The nanobody covers a mostly helical surface of its target, a TraR/DksA family transcriptional regulator from Alphaproteobacteria, where acidic side chains border a patch of leucines.

Target: MLDTGKLRQKFEARIAKLLESAKEIDAELREKPSPDFEENATEMEDDEVLEGLGNVALEEIGKLRIAIQRIDNGIYETCVECSEPISEARLAAVPHATKCMDCVKD

Starting nanobody: QVQLVESGGGLVQSGDSLRLSCTASGRPLRFFYMGWYRQAPGKRRELVADIDVGGETNYADSVKGRFTISRDNTKDTVYLQMNSLKPEDTAVYYCNAVHILSMTDYWGKGTQVTVSS

Co-folded model of the target and the binder:
């Protein structure tokens, strides 16, 4: 049985690490801090950080966010295609998997 | 803030094809999970297809092999190619965008697709 609470923390830490490297790149590109405004200003800050990431990091963040959402909804171990369990071995090898081995072949 | 505008719906015959488009404005689409949902009268809104930031796709069983979702981040547009349409595909089709950091979602107003037998 997987400890999804520990996995969730591991996924959040990985996302934070990827974003931290983007902040270093973004700091070199930006000379002024973003002003603290309304919700739109927060959206601009998020997108500015994401602009500093390469495609591989963006894809990894996207997959990890989905994995966290699936943990929070209690469906992390459930194949999105057939609703059968995703094996612990598969999730150990591919932590962000959403399909079981039978469905991923298709 | 993101605005999503669907287009390409209409009235067609069984067996026909349609291509839906969804154009986003306000933020770069490349930072969003994109999806198409549909809702027929008296039924719940259901997922039709989605596509992640890296281009990985997922489809409802009822549309696999007939529908194809794709995205063009340079045009901030997501598409749904619908082939071999059936009367059961009749619904309002909605575009959905979910930001990869905030997980905030946005919805379009929908476009009607009607497939006559």
């Amino acid at each position: 049985m997987l400890d999804t609470g520990k996995l969730r923390q591991k996924f959040e830490a990985r996302i934070a690490k990827l974003l931290e490297s983007a902040k270093e790149i973004d700091a070199e590109l930006r000379e002024k801090p973003s002003p603290d405004f309304e919700e739109n200003a927060t959206e601009m800050e998020d997108d500015e950080v994401l602009e500093g990431l390469g495609n591989v990091a963006l894809e990894e963040i996207g997959k990890l966010r989905i994995a966290i959402q699936r943990i929070d909804n209690g469906i992390y171990e459930t194949c999105v295609e057939c609703s059968e369990p995703i094996s612990e071995a598969r999730l150990a090898a591919v932590p962000h998997a959403t399909k079981c081995m039978d469905c991923v072949k298709d | 803030q993101v605005q999503l505008v669907e287009s390409g719906g209409g009235l067609v015959q069984s067996g026909d094809s349609l291509r839906l488009s969804c154009t986003a404005s306000g933020r770069p689409l490349r930072f969003f999970y994109m999806g198409w949902y549909r809702q027929a009268p008296g039924k719940r809104r259901e997922l039709v297809a989605d596509i992640d930031v890296g281009g990985e796709t997922n489809y409802a069983d009822s549309v696999k092999g007939r529908f194809t979702i794709s995205r063009d981040n340079t045009k901030d547009t997501v598409y749904l190619q619908m082939n071999s349409l059936k009367p059961e595909d009749t619904a309002v089709y909605y575009c959905n965008a979910v930001h990869i950091l905030s997980m905030t979602d946005y919805w379009g107003k929908g476009t009607q697709v009607t497939v006559s037998s």

Every structure here, and every gain, loss or tie, is a computational estimate rather than a measurement. Residues are numbered sequentially along each chain, not by an antibody scheme. Changes are always to the nanobody, and each variant is built on and compared with the current lead, initially the starting design.

## Variant 1

Q: What do R30H and F31L do in CDR1?

A: They bring a large predicted loss. In the current lead, Arg30 forms a salt bridge with target Glu51, while Phe31 rests against target Asp47, Leu50, Glu51 and Leu58. The variant has no reliable placement, perhaps because it gives up both charge and aromatic surface.

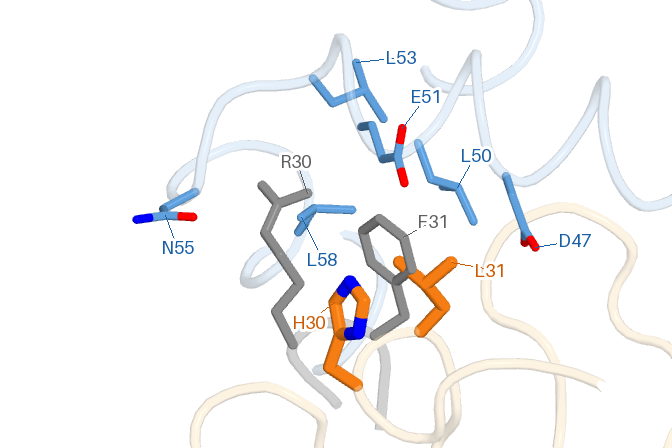
R30H and F31L near target Glu51 and Leu58, with old side chains gray, new ones orange and target residues blue. In every panel, a dashed line is a polar contact in that particular model; a bond that most other predictions lack is treated as absent in the text.

## Variant 2

Q: How do R27Y and R30K fare?

A: The variant is a much poorer predicted binder, with no dependable pose. CDR1's Arg27 pairs with target Glu43 and Asp47, salt bridges that tyrosine cannot make. Lysine retains the charge at position 30 but has less reach.

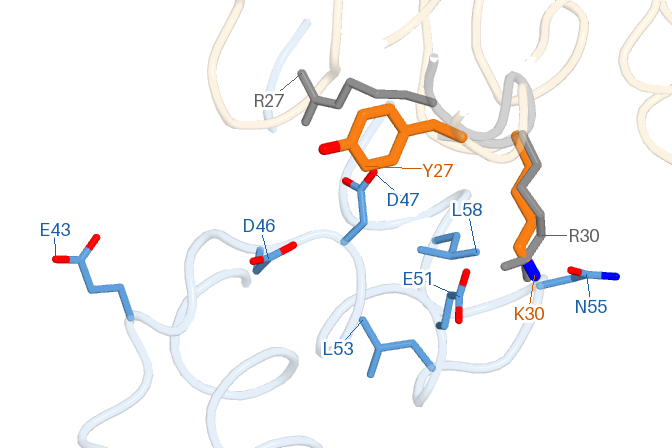
R27Y and R30K near target Glu43, Asp47 and Glu51.

## Variant 3

Q: What follows from D52L in CDR2 and H99L in CDR3?

A: A large predicted loss follows, and the pose becomes uncertain. Asp52 only grazes target Lys63, but the nanobody's His99 hydrogen-bonds to target Asp47, which a leucine side chain cannot do.

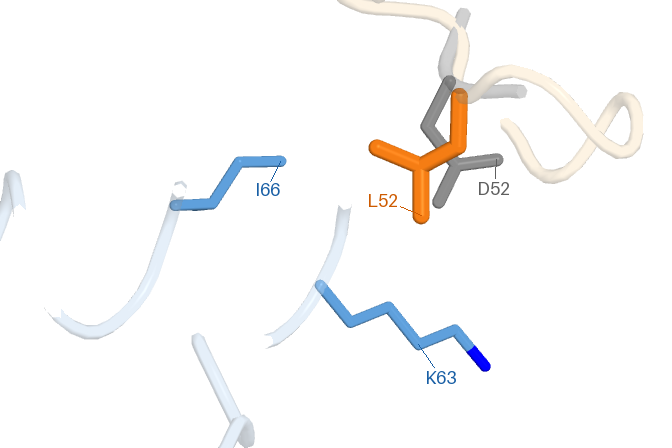
D52L near target Lys63 and Ile66.

## Variant 4

Q: What about F31R with E56Y?

A: Predicted binding is far poorer, with no trustworthy placement. F31R brings a charge to the target's leucine patch, while E56Y removes CDR2's salt bridge to target Lys63. Either could be costly.

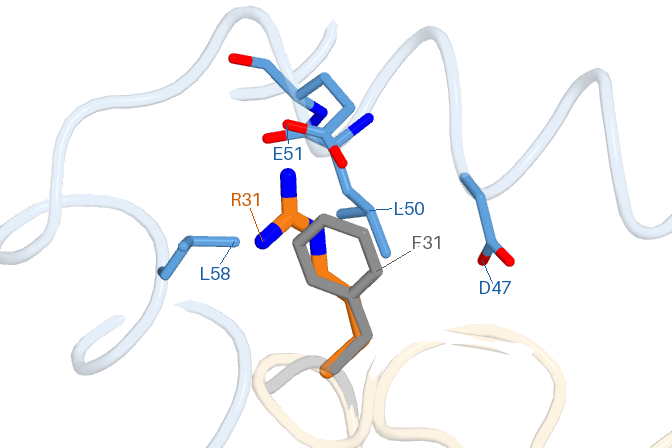
F31R, overlaid on the earlier design's pose, near target Leu50 and Leu58.

## Variant 5

Q: How does F31L do alongside E56V?

A: The pair gives a large predicted loss and no settled pose. Leucine is hydrophobic but may cover the patch less fully than a ring, and valine cannot pair with target Lys63.

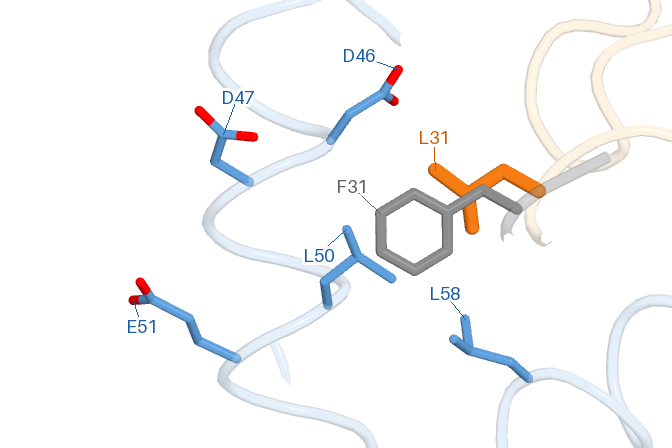
F31L near target Asp47, Leu50 and Leu58.

## Variant 6

Q: What do P28K and Y33F do in CDR1?

A: They make a better predicted binder, which becomes the current lead. Where Pro28 hardly meets the target, Lys28 forms a salt bridge with its Glu51, a plausible source of the gain. Phe33 keeps tyrosine's packing against target Gly62 and Ile66 but loses the hydrogen bond to the Gly62 backbone. Elsewhere, nanobody Val53 meets target Glu59, and nanobody Glu56 loses its salt bridge.

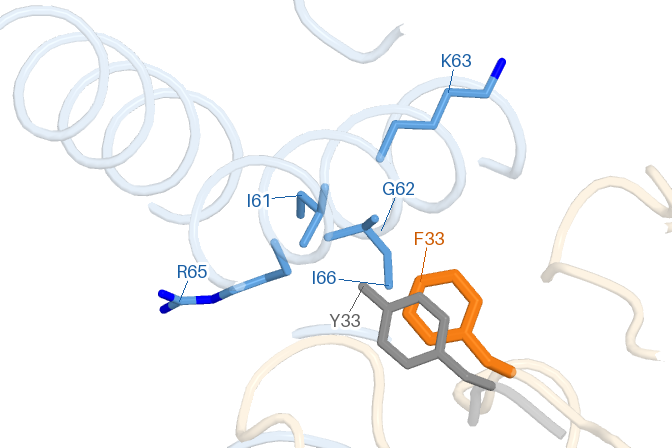
Y33F near target Gly62 and Ile66.

## Variant 7

Q: How do S102T and T104R in CDR3 compare?

A: Predicted binding is essentially unchanged, so the current lead stays. Neither original residue has a steady contact. Thr102 hydrogen-bonds to target Glu43 and Arg104 brushes it, yet the added contacts bring no clear benefit.

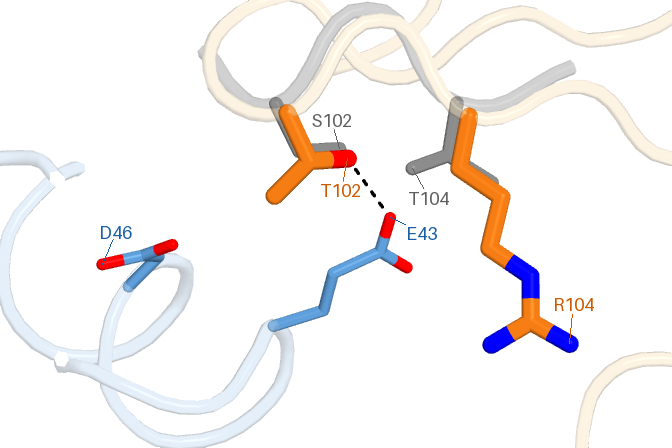
S102T and T104R near target Glu43 and Asp46.

## Variant 8

Q: What results from G54Q in CDR2 and L101I in CDR3?

A: The result is a large predicted loss, without a reliable pose. Gly54 scarcely reaches target Glu59. Leu101 lies against target Leu19 and Asp46, and its backbone hydrogen-bonds to target Arg65. Isoleucine branches nearer the backbone and may fit poorly there.

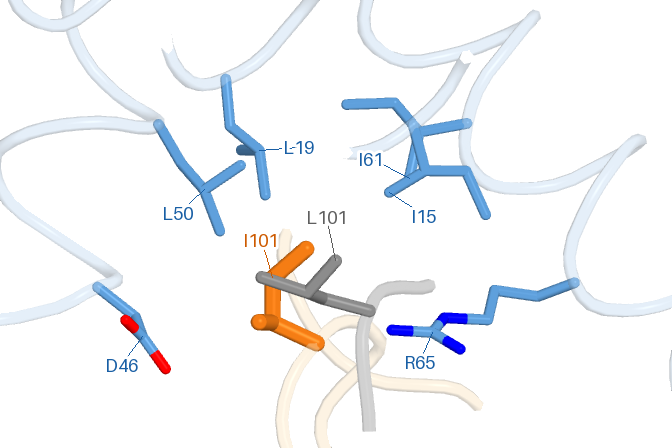
L101I near target Leu19, Asp46 and Arg65.

## Variant 9

Q: How do R30Q and F31W fare?

A: This is a much poorer predicted binder, and its placement is unclear. In the current lead, Arg30 hydrogen-bonds to target Asn55. Glutamine is shorter and uncharged, while tryptophan may be too bulky for the space Phe31 occupies.

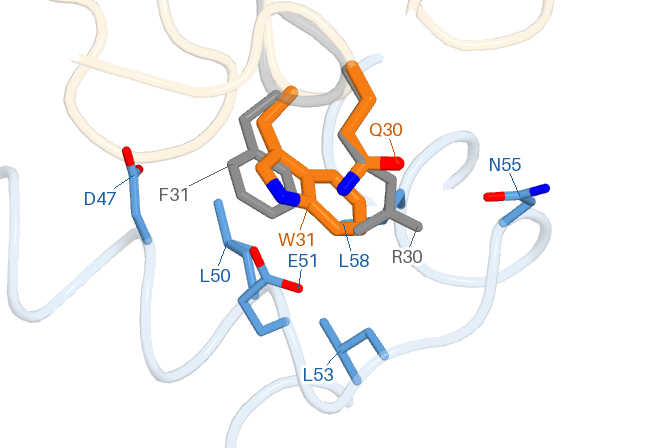
R30Q and F31W, overlaid on the earlier design's pose, near target Leu50, Asn55 and Leu58.

## Variant 10

Q: What happens with G54N and E56D?

A: The predicted loss is large, and no firm pose emerges. Gly54 and Glu56 only skim target Glu59 and Lys63, respectively, so the contacts do not explain this result.

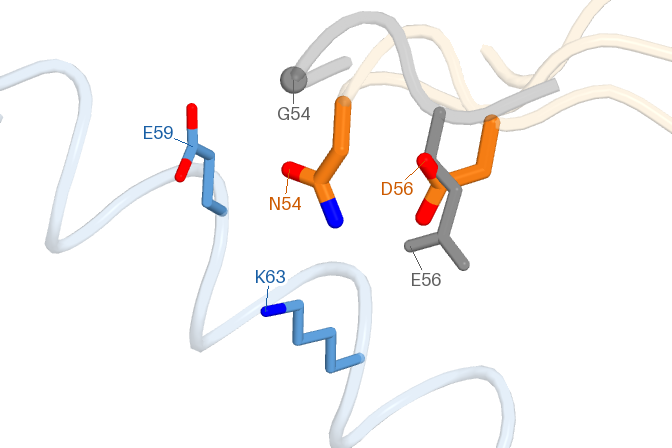
G54N and E56D near target Glu59 and Lys63.

## Variant 11

Q: What is the effect of R27K with F31M?

A: Predicted binding is far poorer, and the pose is unresolved. Lysine lacks the forked tip that may help Arg27 engage both target Glu43 and Asp47. Methionine replaces the flat ring on the leucine patch with a flexible chain.

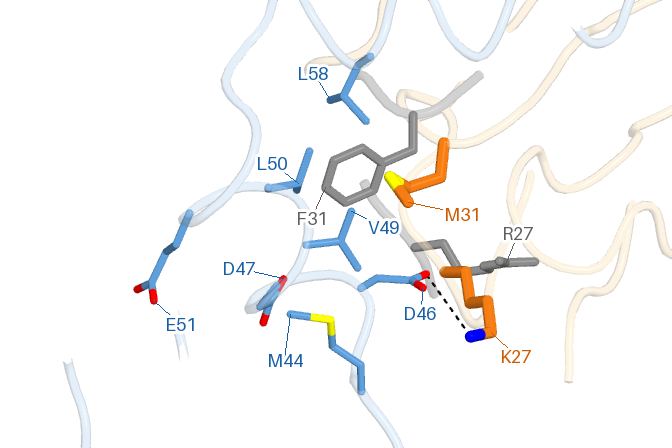
R27K and F31M near target Asp47, Leu50 and Leu58.

## Variant 12

Q: And R27K with L101Q?

A: The variant is a poorer predicted binder. Lys27 keeps the salt bridge to target Asp47 but loses target Glu43. Gln101 adds a hydrogen bond to target Arg65 but gives up packing on target Leu19 and Asp46. The new contacts apparently do not repay those lost.

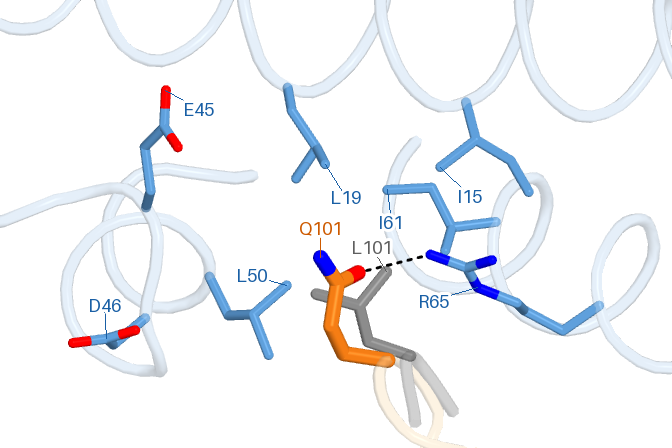
L101Q near target Leu19, Asp46 and Arg65.

## Variant 13

Q: What do D52S and G54L do in CDR2?

A: They yield a predicted gain and are carried forward. Both positions previously made only glancing contact. Now Ser52 and the backbones of nanobody Val53 and Leu54 hydrogen-bond to target Glu59, and Leu54 nestles against target Asn55, Val56 and Glu59. Removing a negative charge may let the loop approach that glutamate.

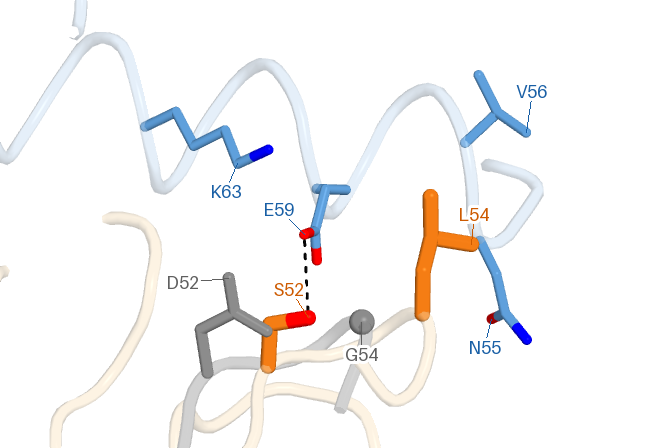
D52S and G54L near target Asn55, Val56 and Glu59.

## Variant 14

Q: How does T104R fare with D105Q?

A: This better predicted binder becomes the current lead. Neither old residue touches the target steadily, nor does Gln105, but Arg104 forms a salt bridge with target Glu43, and nanobody Met103 gains contact with target Gln69. Since T104R with S102T was neutral, arginine's value may depend on its surroundings, such as losing the neighboring acid.

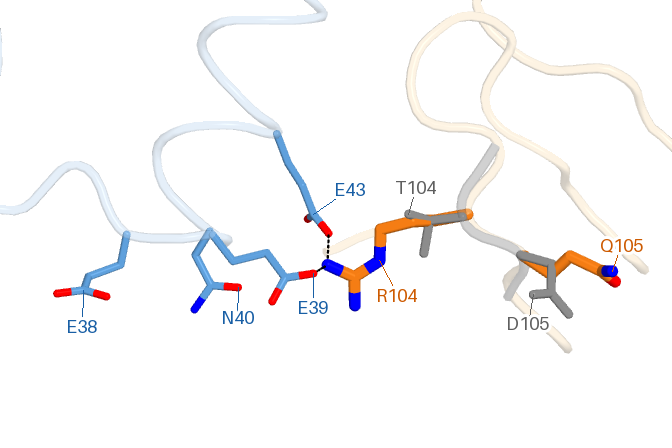
T104R and D105Q near target Glu39 and Glu43.

## Variant 15

Q: What follows from I100K and L101Y in CDR3?

A: A large predicted loss follows, with no convincing placement. Ile100 sits against target Leu50, Leu58 and Gly62, a setting probably unsuited to a charge. Tyrosine may crowd the spot where Leu101 meets target Asp46 and Leu50.

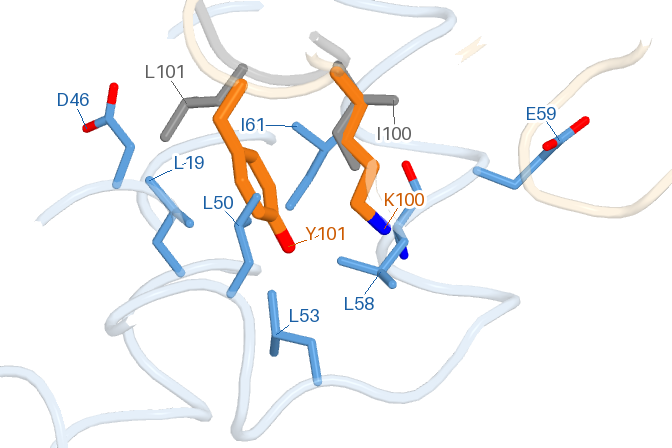
I100K and L101Y, overlaid on the earlier design's pose, near target Asp46, Leu50 and Leu58.

## Variant 16

Q: What about R30Y with I100V?

A: The pair makes a much poorer predicted binder of uncertain pose. Tyrosine may not reproduce Arg30's hydrogen bonds to target Asn55 and the target's Leu53 backbone, and valine offers the leucine patch less surface than isoleucine.

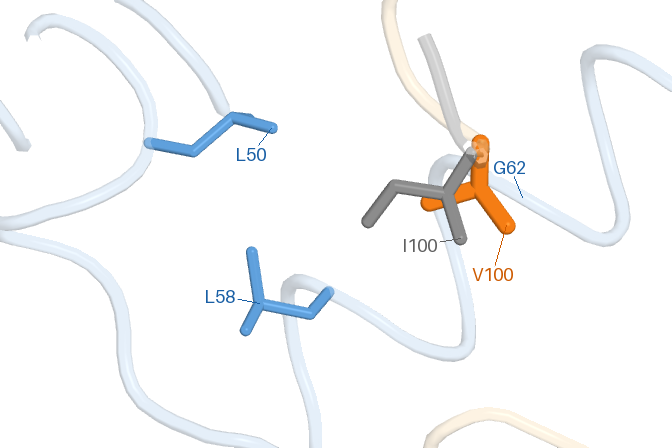
I100V, overlaid on the earlier design's pose, near target Leu50, Leu58 and Gly62.

## Variant 17

Q: How do F31G and R104T compare?

A: They cause a large predicted loss and leave no dependable pose. Glycine removes the side chain covering target Leu50 and Leu58, and threonine cannot keep the salt bridge to target Glu43.

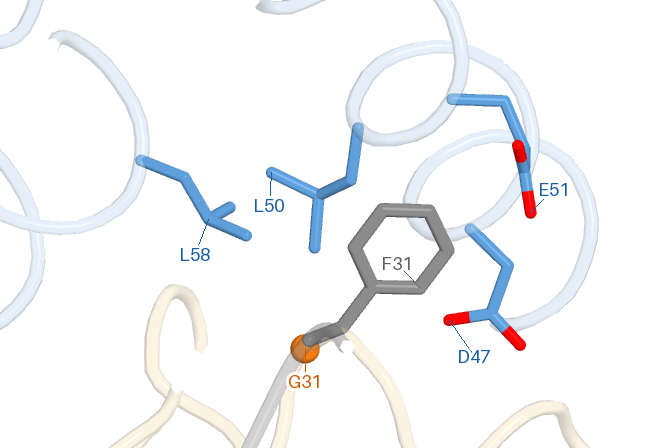
F31G near target Leu50, Glu51 and Leu58.

## Variant 18

Q: What do F33P and L54G do?

A: They give a poorer predicted binder. Pro33 loses the ring's contacts with target Gly62 and Ile66. Gly54 keeps the backbone hydrogen bond to target Glu59 but none of leucine's packing. New CDR3 contacts with target Glu43 seem not to compensate.

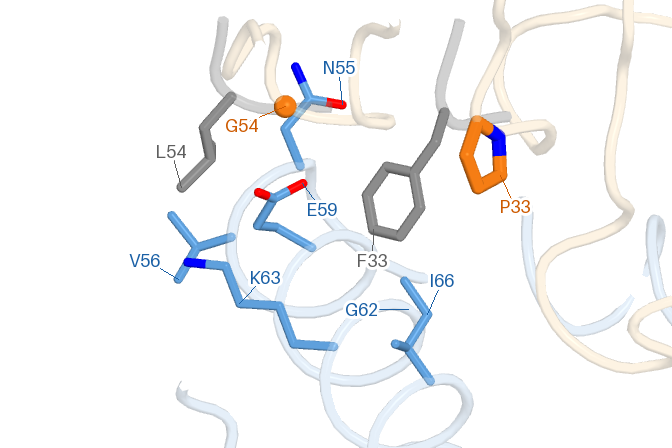
F33P and L54G near target Val56, Glu59, Gly62 and Ile66.

## The resulting design

The best design is variant 14, carrying P28K, Y33F, D52S, G54L, T104R and D105Q. It is a far better predicted binder than the start, and its interface is modelled with moderate confidence.

Final nanobody: QVQLVESGGGLVQSGDSLRLSCTASGRKLRFFFMGWYRQAPGKRRELVADISVLGETNYADSVKGRFTISRDNTKDTVYLQMNSLKPEDTAVYYCNAVHILSMRQYWGKGTQVTVSS

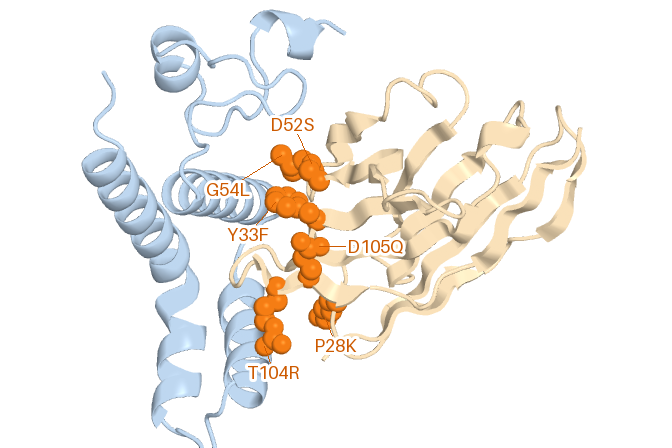
The final complex, with the target pale blue, the nanobody pale orange and side chains that differ from the start as orange spheres.

The predictions favor a hydrophobic center, with nanobody Phe31, Ile100 and Leu101 over the patch around target Leu50 and Leu58, and an aromatic ring at position 33 against target Gly62 and Ile66. Beside it, they favor positive side chains at 27, 28 and 104 facing target Glu43, Asp47 and Glu51, plus hydrogen bonds from nanobody Arg30 and His99. Near target Glu59, they favor a small polar residue at 52 together with leucine at 54.

Because the changes came in pairs, individual contributions remain inferences. Still, every variant replacing nanobody Arg27, Arg30, Phe31, His99, Ile100 or Leu101 is a predicted loss. The predictions therefore argue against putting charge in the hydrophobic center, reshaping its side chains even modestly, or trading away the CDR1 arginines.